Reshaping a minibinder against a ferritin family protein

The target is a ferritin family protein from a Deltaproteobacteria bacterium.

Target sequence: MFSASEIFDLAIRIEENGEYFYRKAAADLKEPKLMEMLHEIANDELRHREWFLKTKRSAGIGGIESLLSRLSGTFLQEAIEDHGFSLEEVDFSAISDERSLLEVAMGFEQDSITFYEILSGFVEDEQTRKYLEAIIEEEKGHVALLEERMNRLPG

Starting binder sequence: RRRRFSSFFSHFLAAIIAILLLVLYANGGSPQDFLEFLDKIMEKAKENGNYGLYDVAQRYYDELEELIEENDGDDEDILRRFLRRVFR

A model of the two together, with the target as the first chain:
Amino acid sequence: MFSASEIFDLAIRIEENGEYFYRKAAADLKEPKLMEMLHEIANDELRHREWFLKTKRSAGIGGIESLLSRLSGTFLQEAIEDHGFSLEEVDFSAISDERSLLEVAMGFEQDSITFYEILSGFVEDEQTRKYLEAIIEEEKGHVALLEERMNRLPG
Amino acid sequence: RRRRFSSFFSHFLAAIIAILLLVLYANGGSPQDFLEFLDKIMEKAKENGNYGLYDVAQRYYDELEELIEENDGDDEDILRRFLRRVFR
Repeated sequence: MFSASEIFDLAIRIEENGEYFYRKAAADLKEPKLMEMLHEIANDELRHREWFLKTKRSAGIGGIESLLSRLSGTFLQEAIEDHGFSLEEVDFSAISDERSLLEVAMGFEQDSITFYEILSGFVEDEQTRKYLEAIIEEEKGHVALLEERMNRLPG
Repeated sequence: RRRRFSSFFSHFLAAIIAILLLVLYANGGSPQDFLEFLDKIMEKAKENGNYGLYDVAQRYYDELEELIEENDGDDEDILRRFLRRVFR
């Protein structure tokens, strides 16, 4: 149904959004121990992105970039370009304190887990499926870390 | 996560689903392939309690079914009309 390269492009965008979210959150709240934790999670997201980029280069031409080329000159090309930028859109207005940040972050991790589980169901390549499974387990570790931190909050 | 997270992710989730639908279209997917894909998303979202994702996939599923029922054209026309709604 989908090629491995197309799945990698989406995964790269998910990881880019994740890294951006955690870096921005760390800068905005300026709580030293929380900043360190958020940067460590962001580093994991960057490492996941690097895994997908490396594997995509080995898999050859394809993916979302190839799709845009095939749709050149149509309203669909313009629609993808607009939507592609919205994937990086994050609403920080809901983040008013540490608890709110942790709730948003935990939800992001859980949605990422859900998406990776869906993508895993569309992948025929065993190597790629193993990468997705490993990333899912790391994302579950992030949920546990965020939950532990939230349980320690005063109040 | 609760109500605030669902609101936050609705645009992100919609964008990802929209891009995957476009990939399916570019790969020659039929309207039935689209419905099957959306149905699989709904199944997984339900299993994981991801109500935001489920709602987005269900809305797209219902919209495509409506176009299939209303349309006396071919599959290409149905999918182009559907994708215009998705990317509107």

Every structure and binding outcome described here is a computational prediction, not a measurement.

Round 1 tries K40→N + A45→P, a change that seems to do nothing to predicted binding. Both swaps lie in the binder's helix 2. K40 rests against target F122, a contact the shorter asparagine gives up, while P45 sits more snugly against target T114 than alanine does. The loss and gain may offset each other. The starting design remains the running best.

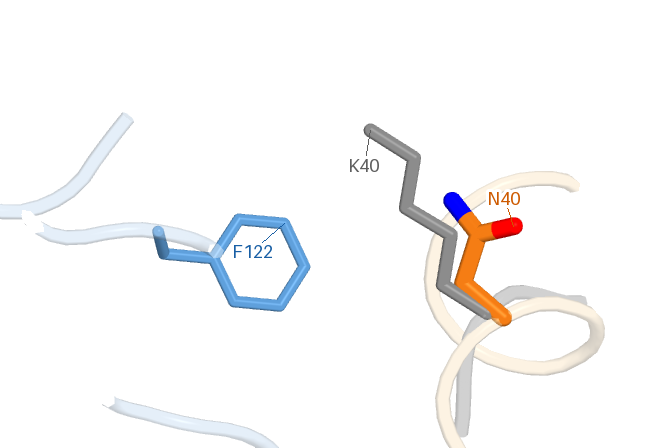
K40→N near target F122, with the old side chain in gray, the new one in orange and target residues in blue. Each close-up shows one of several predicted models, with close polar atoms joined by dashes; the description keeps to bonds found in a majority of the models.

In round 2, with L24→N + R84→F in place, predicted binding falls. Binder L24, in helix 1, only grazes target M1 and F2, and binder R84, in helix 4, has no stable partner. The variant cannot be placed reliably on the target, so contacts cannot explain the loss. Asparagine is a poorer helix former than leucine, which may contribute. Neither swap is kept.

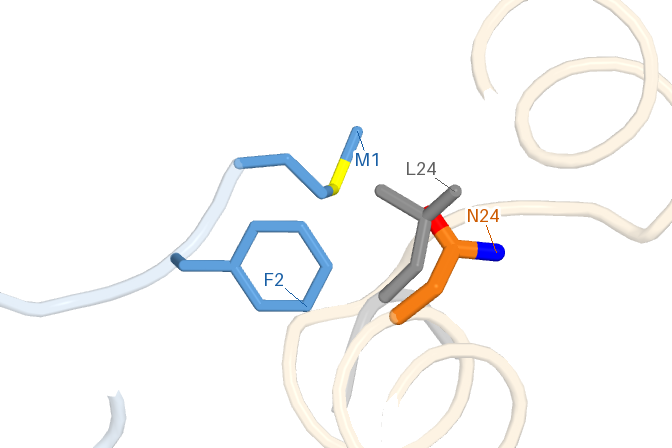
L24→N beside target M1 and F2.

Round 3 raises a flag on L20→W + L24→A: a possible large loss of predicted affinity. Binder L20, in helix 1, nestles against hydrophobic target residues F2 and L10, with binder L24 one turn along. No dependable binding arrangement emerges after the swaps. Tryptophan may be too bulky here, although trimming L24 could also matter. The pair is dropped.

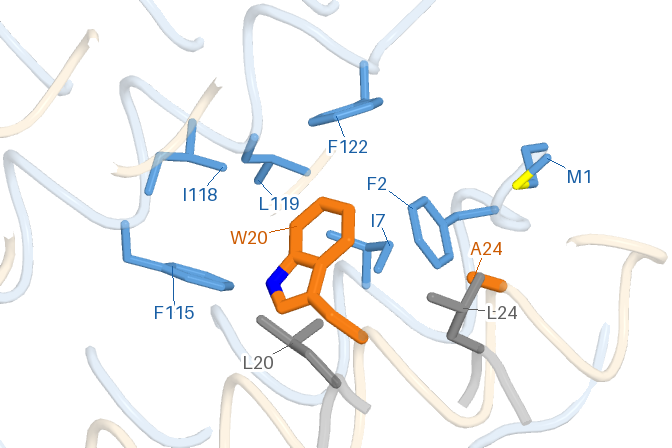
L20→W + L24→A among target M1, F2, F115, L119 and F122.

In round 4, the sequence containing F12→R + I16→W is predicted to bind much more tightly. In helix 1, F12 lies against target I14, N17 and L87, whereas R12 leans on target F108 and forms a salt bridge with D111. W16 keeps the isoleucine's contacts with target I14 and F115 and extends to F108 and D111.

The binder shifts, and its S10 gains a hydrogen bond to target D111 while its loop residues F5, F8 and F9 give up hydrophobic contacts. A positive charge beside a broad ring plausibly suits this acidic and aromatic patch, though neither swap can take sole credit. This design becomes the running best.

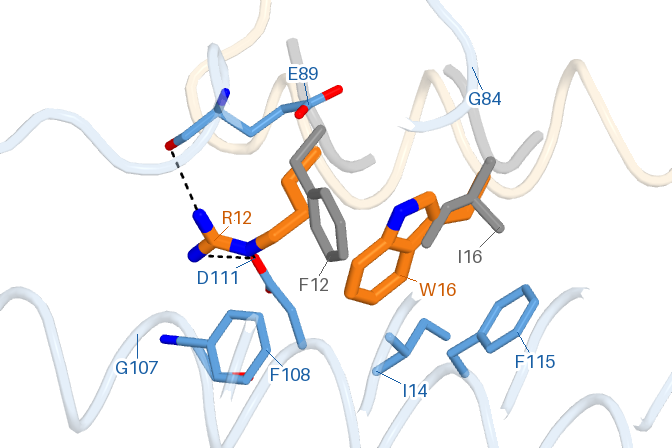
F12→R + I16→W with target I14, F108, D111 and F115.

Round 5's R12→F + L83→E change seems to hurt predicted binding badly. The restored phenylalanine only brushes target F85 and cannot form the salt bridge to D111. In helix 4, glutamate gives up the leucine's hydrophobic contact with target L76. The binder moves, and its W16 parts from target F108, suggesting that the tryptophan needs support from other positions. Both swaps are discarded.

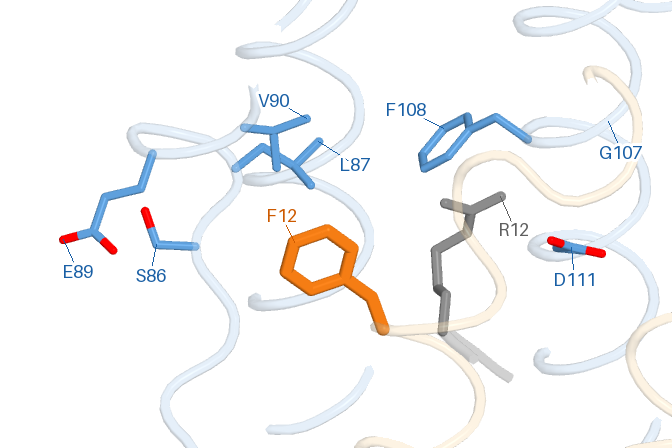
R12→F near target L87, F108 and D111.

With R12→W + K40→E in place in round 6, modelled binding falls sharply. W12 finds hydrophobic partners in target I14, L87 and F108, but target D111 loses both its salt bridge and its hydrogen bond from binder S10. Position 40 still touches target F122 despite the charge reversal. Extra hydrophobic contact appears to be a poor trade for those polar links, and the round 4 design stays.

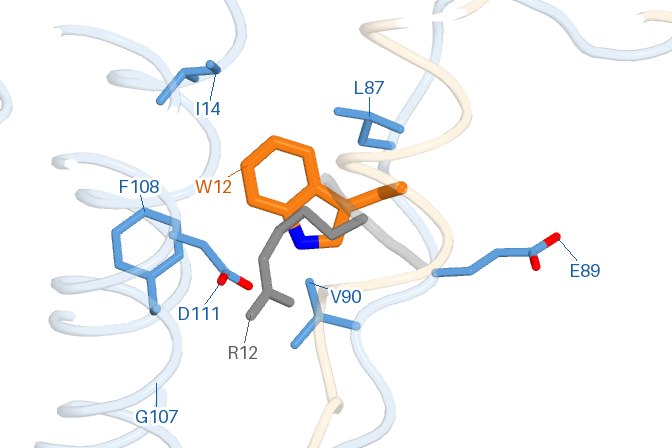
R12→W with target I14, L87, F108 and D111.

Round 7 puts a flag on R2→Y + R12→L + L13→Y + R88→E: possible loss of predicted affinity. Binder positions 2 and 88 make no lasting contact before or after. The binder shifts, with L12 meeting target F85 and L87 in place of F108 and D111. Y13 donates a hydrogen bond to target D111 but lacks the leucine's contacts with T114 and F115. That new bond apparently cannot make up for what is lost, and none of the swaps is kept.

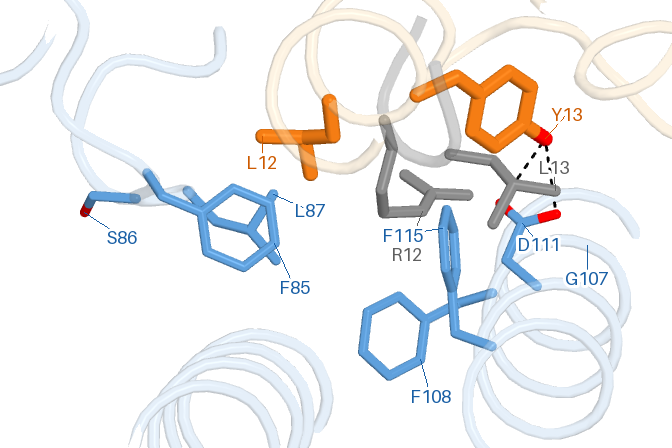
R12→L + L13→Y among target F85, L87, F108, D111 and F115.

In round 8, the sequence containing L13→V + V23→D + F37→Y + L83→I is predicted to bind far more loosely. The shorter V13 only skims target T114 and I118. Aspartate replaces a valine that touches target F2 and E6, and ends up by F2 and S3 as the binder moves, perhaps repelled by the acidic E6. In helix 2, Y37 gains a hydrogen bond to target E124 but leaves F2, while binder position 83 trades target L76 for F75. Blame cannot be assigned to one swap, and all are dropped.

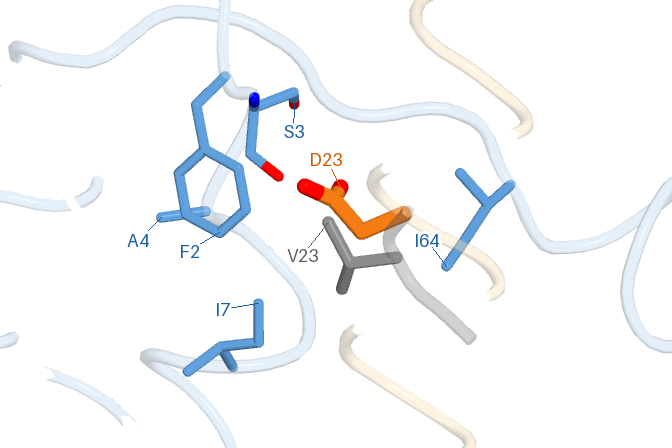
V23→D near target F2, S3 and I64, with the old binder laid onto the new pose.

The L20→M + A26→F change in round 9 seems to hurt predicted binding. In the running best, L20 reaches target F2, L10, F115 and L119, and the more flexible methionine keeps only F2 and F115. Late in helix 1, F26 spreads over target L67, L71 and L76, but the alanine's backbone hydrogen bond to target R70 disappears. Binder W16 also loses target F108 and D111, so bulk at one end of the helix may unseat the other. The running best is unchanged.

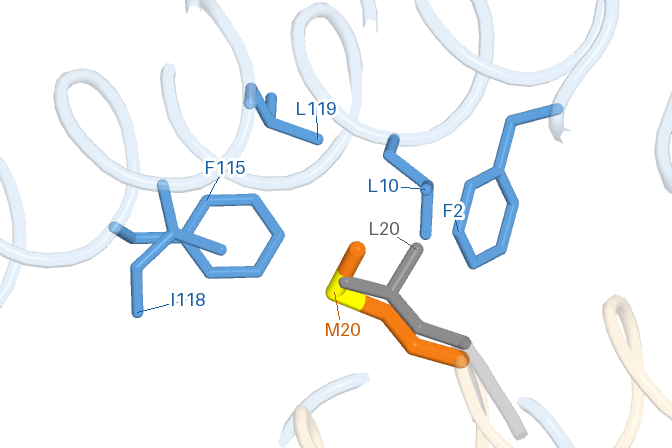
L20→M with target F2, L10, F115 and L119.

In round 10, with L20→Y + A26→V + D33→E + K44→A in place, computed binding drops steeply. Tyrosine puts a large ring with a polar tip at a hydrophobic site, and valine adds bulk near target L67. In helix 2, alanine removes the side chain that lies along target E117 and I118, while D33 has no regular contact to lose. The new complex is too uncertain to interpret, so crowding at position 20 is only a guess. The swaps are set aside.

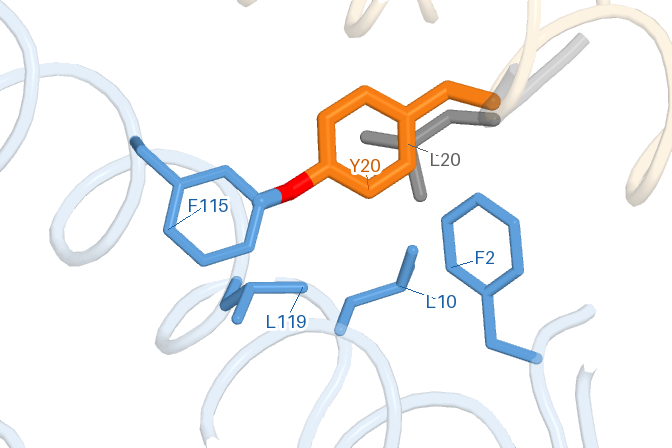
L20→Y amid target F2, L10, F115 and L119.

Round 11 brings a flag on R3→S + V23→I: possibly no effect on predicted affinity. Binder loop position 3 does not engage the target in either form. I23 retains the valine's contacts with target F2 and E6 and adds L10 and L67. The site seems to accept a slightly larger hydrophobic side chain without rewarding it, so the round 4 design carries on.

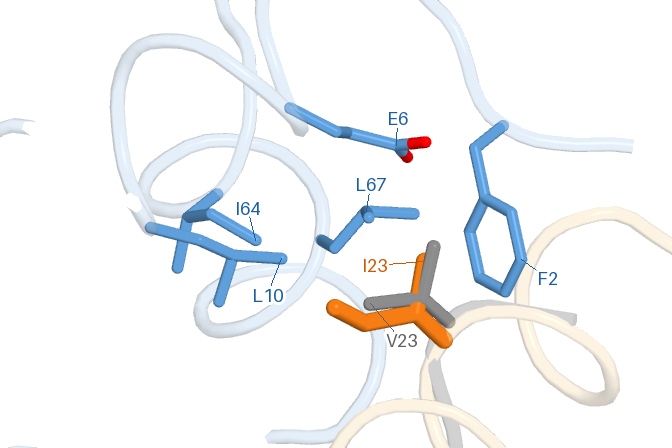
V23→I with target F2, E6, L10 and L67.

In round 12, the sequence containing L13→Y + W16→M is expected to bind much more loosely. Y13 again hydrogen bonds to target D111 at the expense of T114 and F115. M16 holds only target F115, losing the tryptophan's reach to I14, F108 and D111. A thin, flexible chain probably cannot cover the same surface as an indole ring, though the tyrosine may share the blame. Neither is adopted.

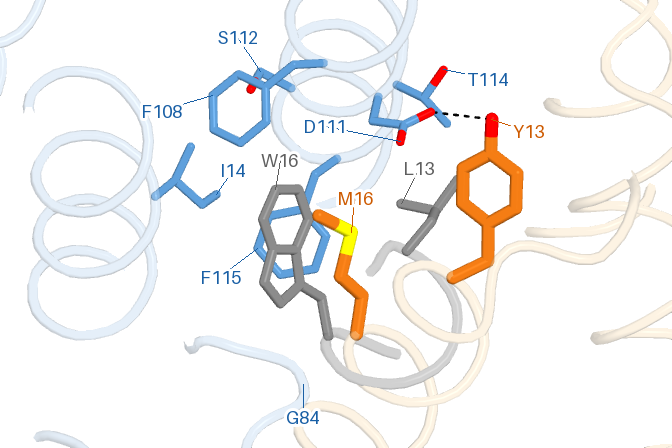
L13→Y + W16→M among target I14, F108, D111, T114 and F115.

Round 13's A15→S + A18→S + L20→A + F87→L change seems to help predicted binding. In helix 1, neither A15 nor A18 engages the target, but S18 now rests on target H83 and S15 lightly touches it. A20 keeps target F2 and F115 while releasing L10 and L119. Binder loop position 87 stays on target A79.

Elsewhere, binder W16, I17 and Y25 pick up target S112, F115 and F75, respectively. Small hydroxyl groups may suit the polar histidine, and a smaller residue at 20 may let the helix settle better, but these effects are not separated. All four swaps enter the running best.

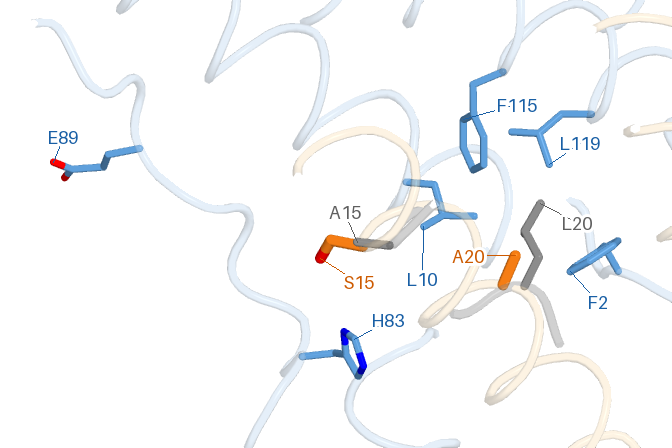
L20→A + A15→S with target F2, L10, H83 and F115.

With S6→K + S18→G + N48→D + L53→V in place in round 14, predicted binding falls a long way. G18 loses the contact with target H83 and may loosen helix 1. In helix 2, N48 hydrogen bonds to target T114 and E117; aspartate keeps the T114 bond but sets its negative charge beside E117, which is likely repulsive. Binder K6 finds no partner, and V53 in helix 3 makes only glancing contact. The binder shifts and its R12 loses the salt bridge to target D111. The round 13 design stays.

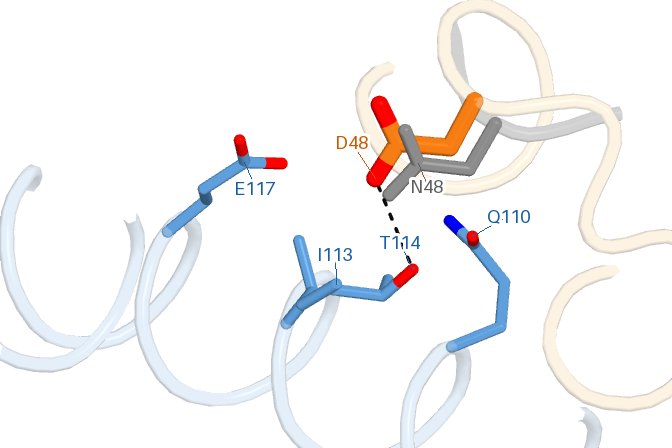
N48→D beside target T114 and E117.

Round 15 carries a flag on N27→K + K44→V: possible gain in predicted affinity. In helix 1, N27 hydrogen bonds to target E6 and the backbone of M1. Lysine keeps the backbone bond, forms a salt bridge with E6 and lays its long chain against target M1 and L67. In helix 2, V44 preserves contact with target E117 and I118 and adds T114. Binder S15 also gains a hydrogen bond to target H83. Charge pairing and closer packing may both contribute, and both swaps join the running best.

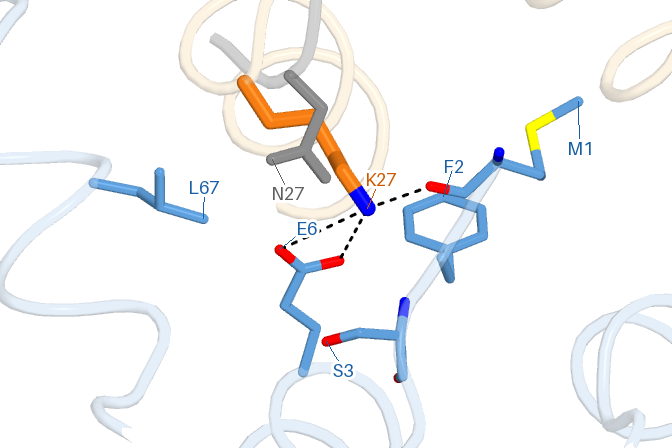
N27→K with target M1, E6 and L67.

In round 16, the sequence containing L22→I + L87→Y is predicted to bind about as tightly as the running best. I22, in helix 1, stays on the hydrophobic patch of target L76, A79 and I80, exchanging L71 for L68. Binder Y87 keeps target A79 and adds L76. These look like equivalent ways to cover the same surface, and neither swap is taken forward.

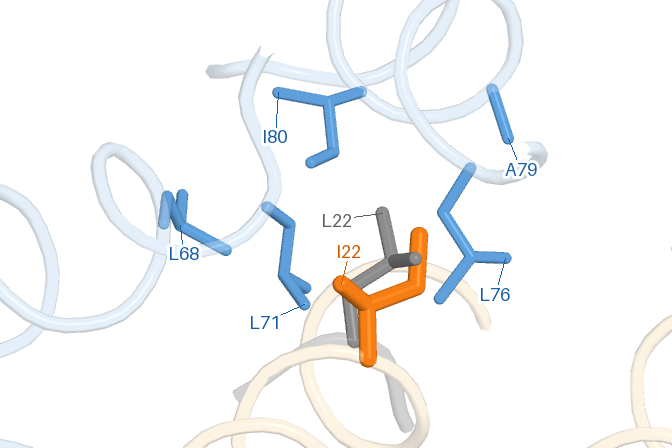
L22→I among target L68, L71, L76, A79 and I80.

The R12→L + A20→W + I41→W + R80→F change in round 17 seems to hurt predicted binding severely. L12 touches target L87 and F108 but forfeits the salt bridge to D111 and a hydrogen bond to the G107 backbone. W20 contacts target F2, L10, F115, L119 and F122. In helix 2, W41 adds target F115 to I118, while position 80 in helix 4 stays on target F75. The binder shifts, and its S10 and L13 lose contacts, so the large rings may be wedging it out of place. The swaps are rejected.

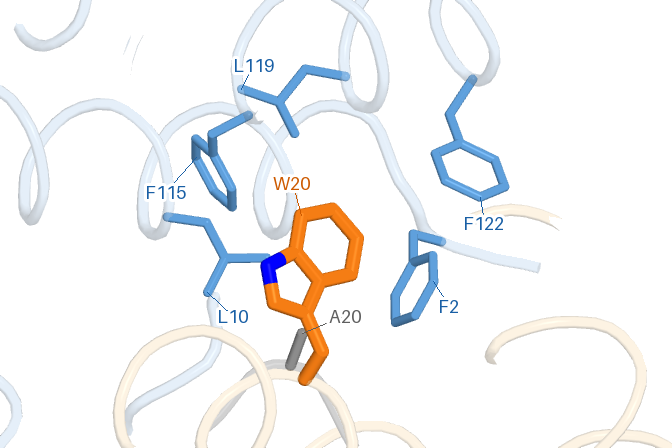
A20→W with target F2, L10, F115, L119 and F122.

The overall best is the round 15 design, which is predicted to bind far better than the start. It carries F12→R + A15→S + I16→W + A18→S + L20→A + N27→K + K44→V + F87→L.

Final binder sequence: RRRRFSSFFSHRLASWISIALLVLYAKGGSPQDFLEFLDKIMEVAKENGNYGLYDVAQRYYDELEELIEENDGDDEDILRRFLRRVLR

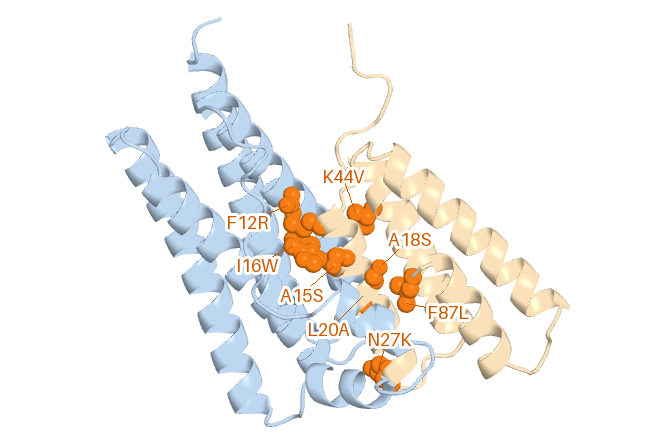
The whole final complex, with the target in pale blue, the binder in pale orange and side chains that differ from the start as orange spheres.

The predictions favor a binder whose helix 1 carries the interface, with a largely hydrophobic middle and a positive charge toward each end: R12 for target D111 and K27 for target E6. They favor a broad aromatic ring at 16 against target I14, F108 and F115, supported by leucine at 13 and a hydrogen bond from binder S10 to target D111. Serines at 15 and 18 suit target H83, a small side chain suits 20, and aliphatic residues suit 22 and 23, where isoleucine appears tolerated. From helix 2, hydrophobic F37, I41 and V44 cover the area around target I118, while neutral N48 bonds to target T114 and E117. From helix 4, L83 covers target L76.

The predictions disfavor designs that replace R12 with a hydrophobic residue, shrink W16, put tyrosine or valine at 13, place a large ring at 20, or set aspartate at 23 or 48 near the target's glutamates. Because every swap comes with others, these preferences are inferences. Added contact often brings no predicted gain, and designs that disturb the network around target D111 consistently fare worse.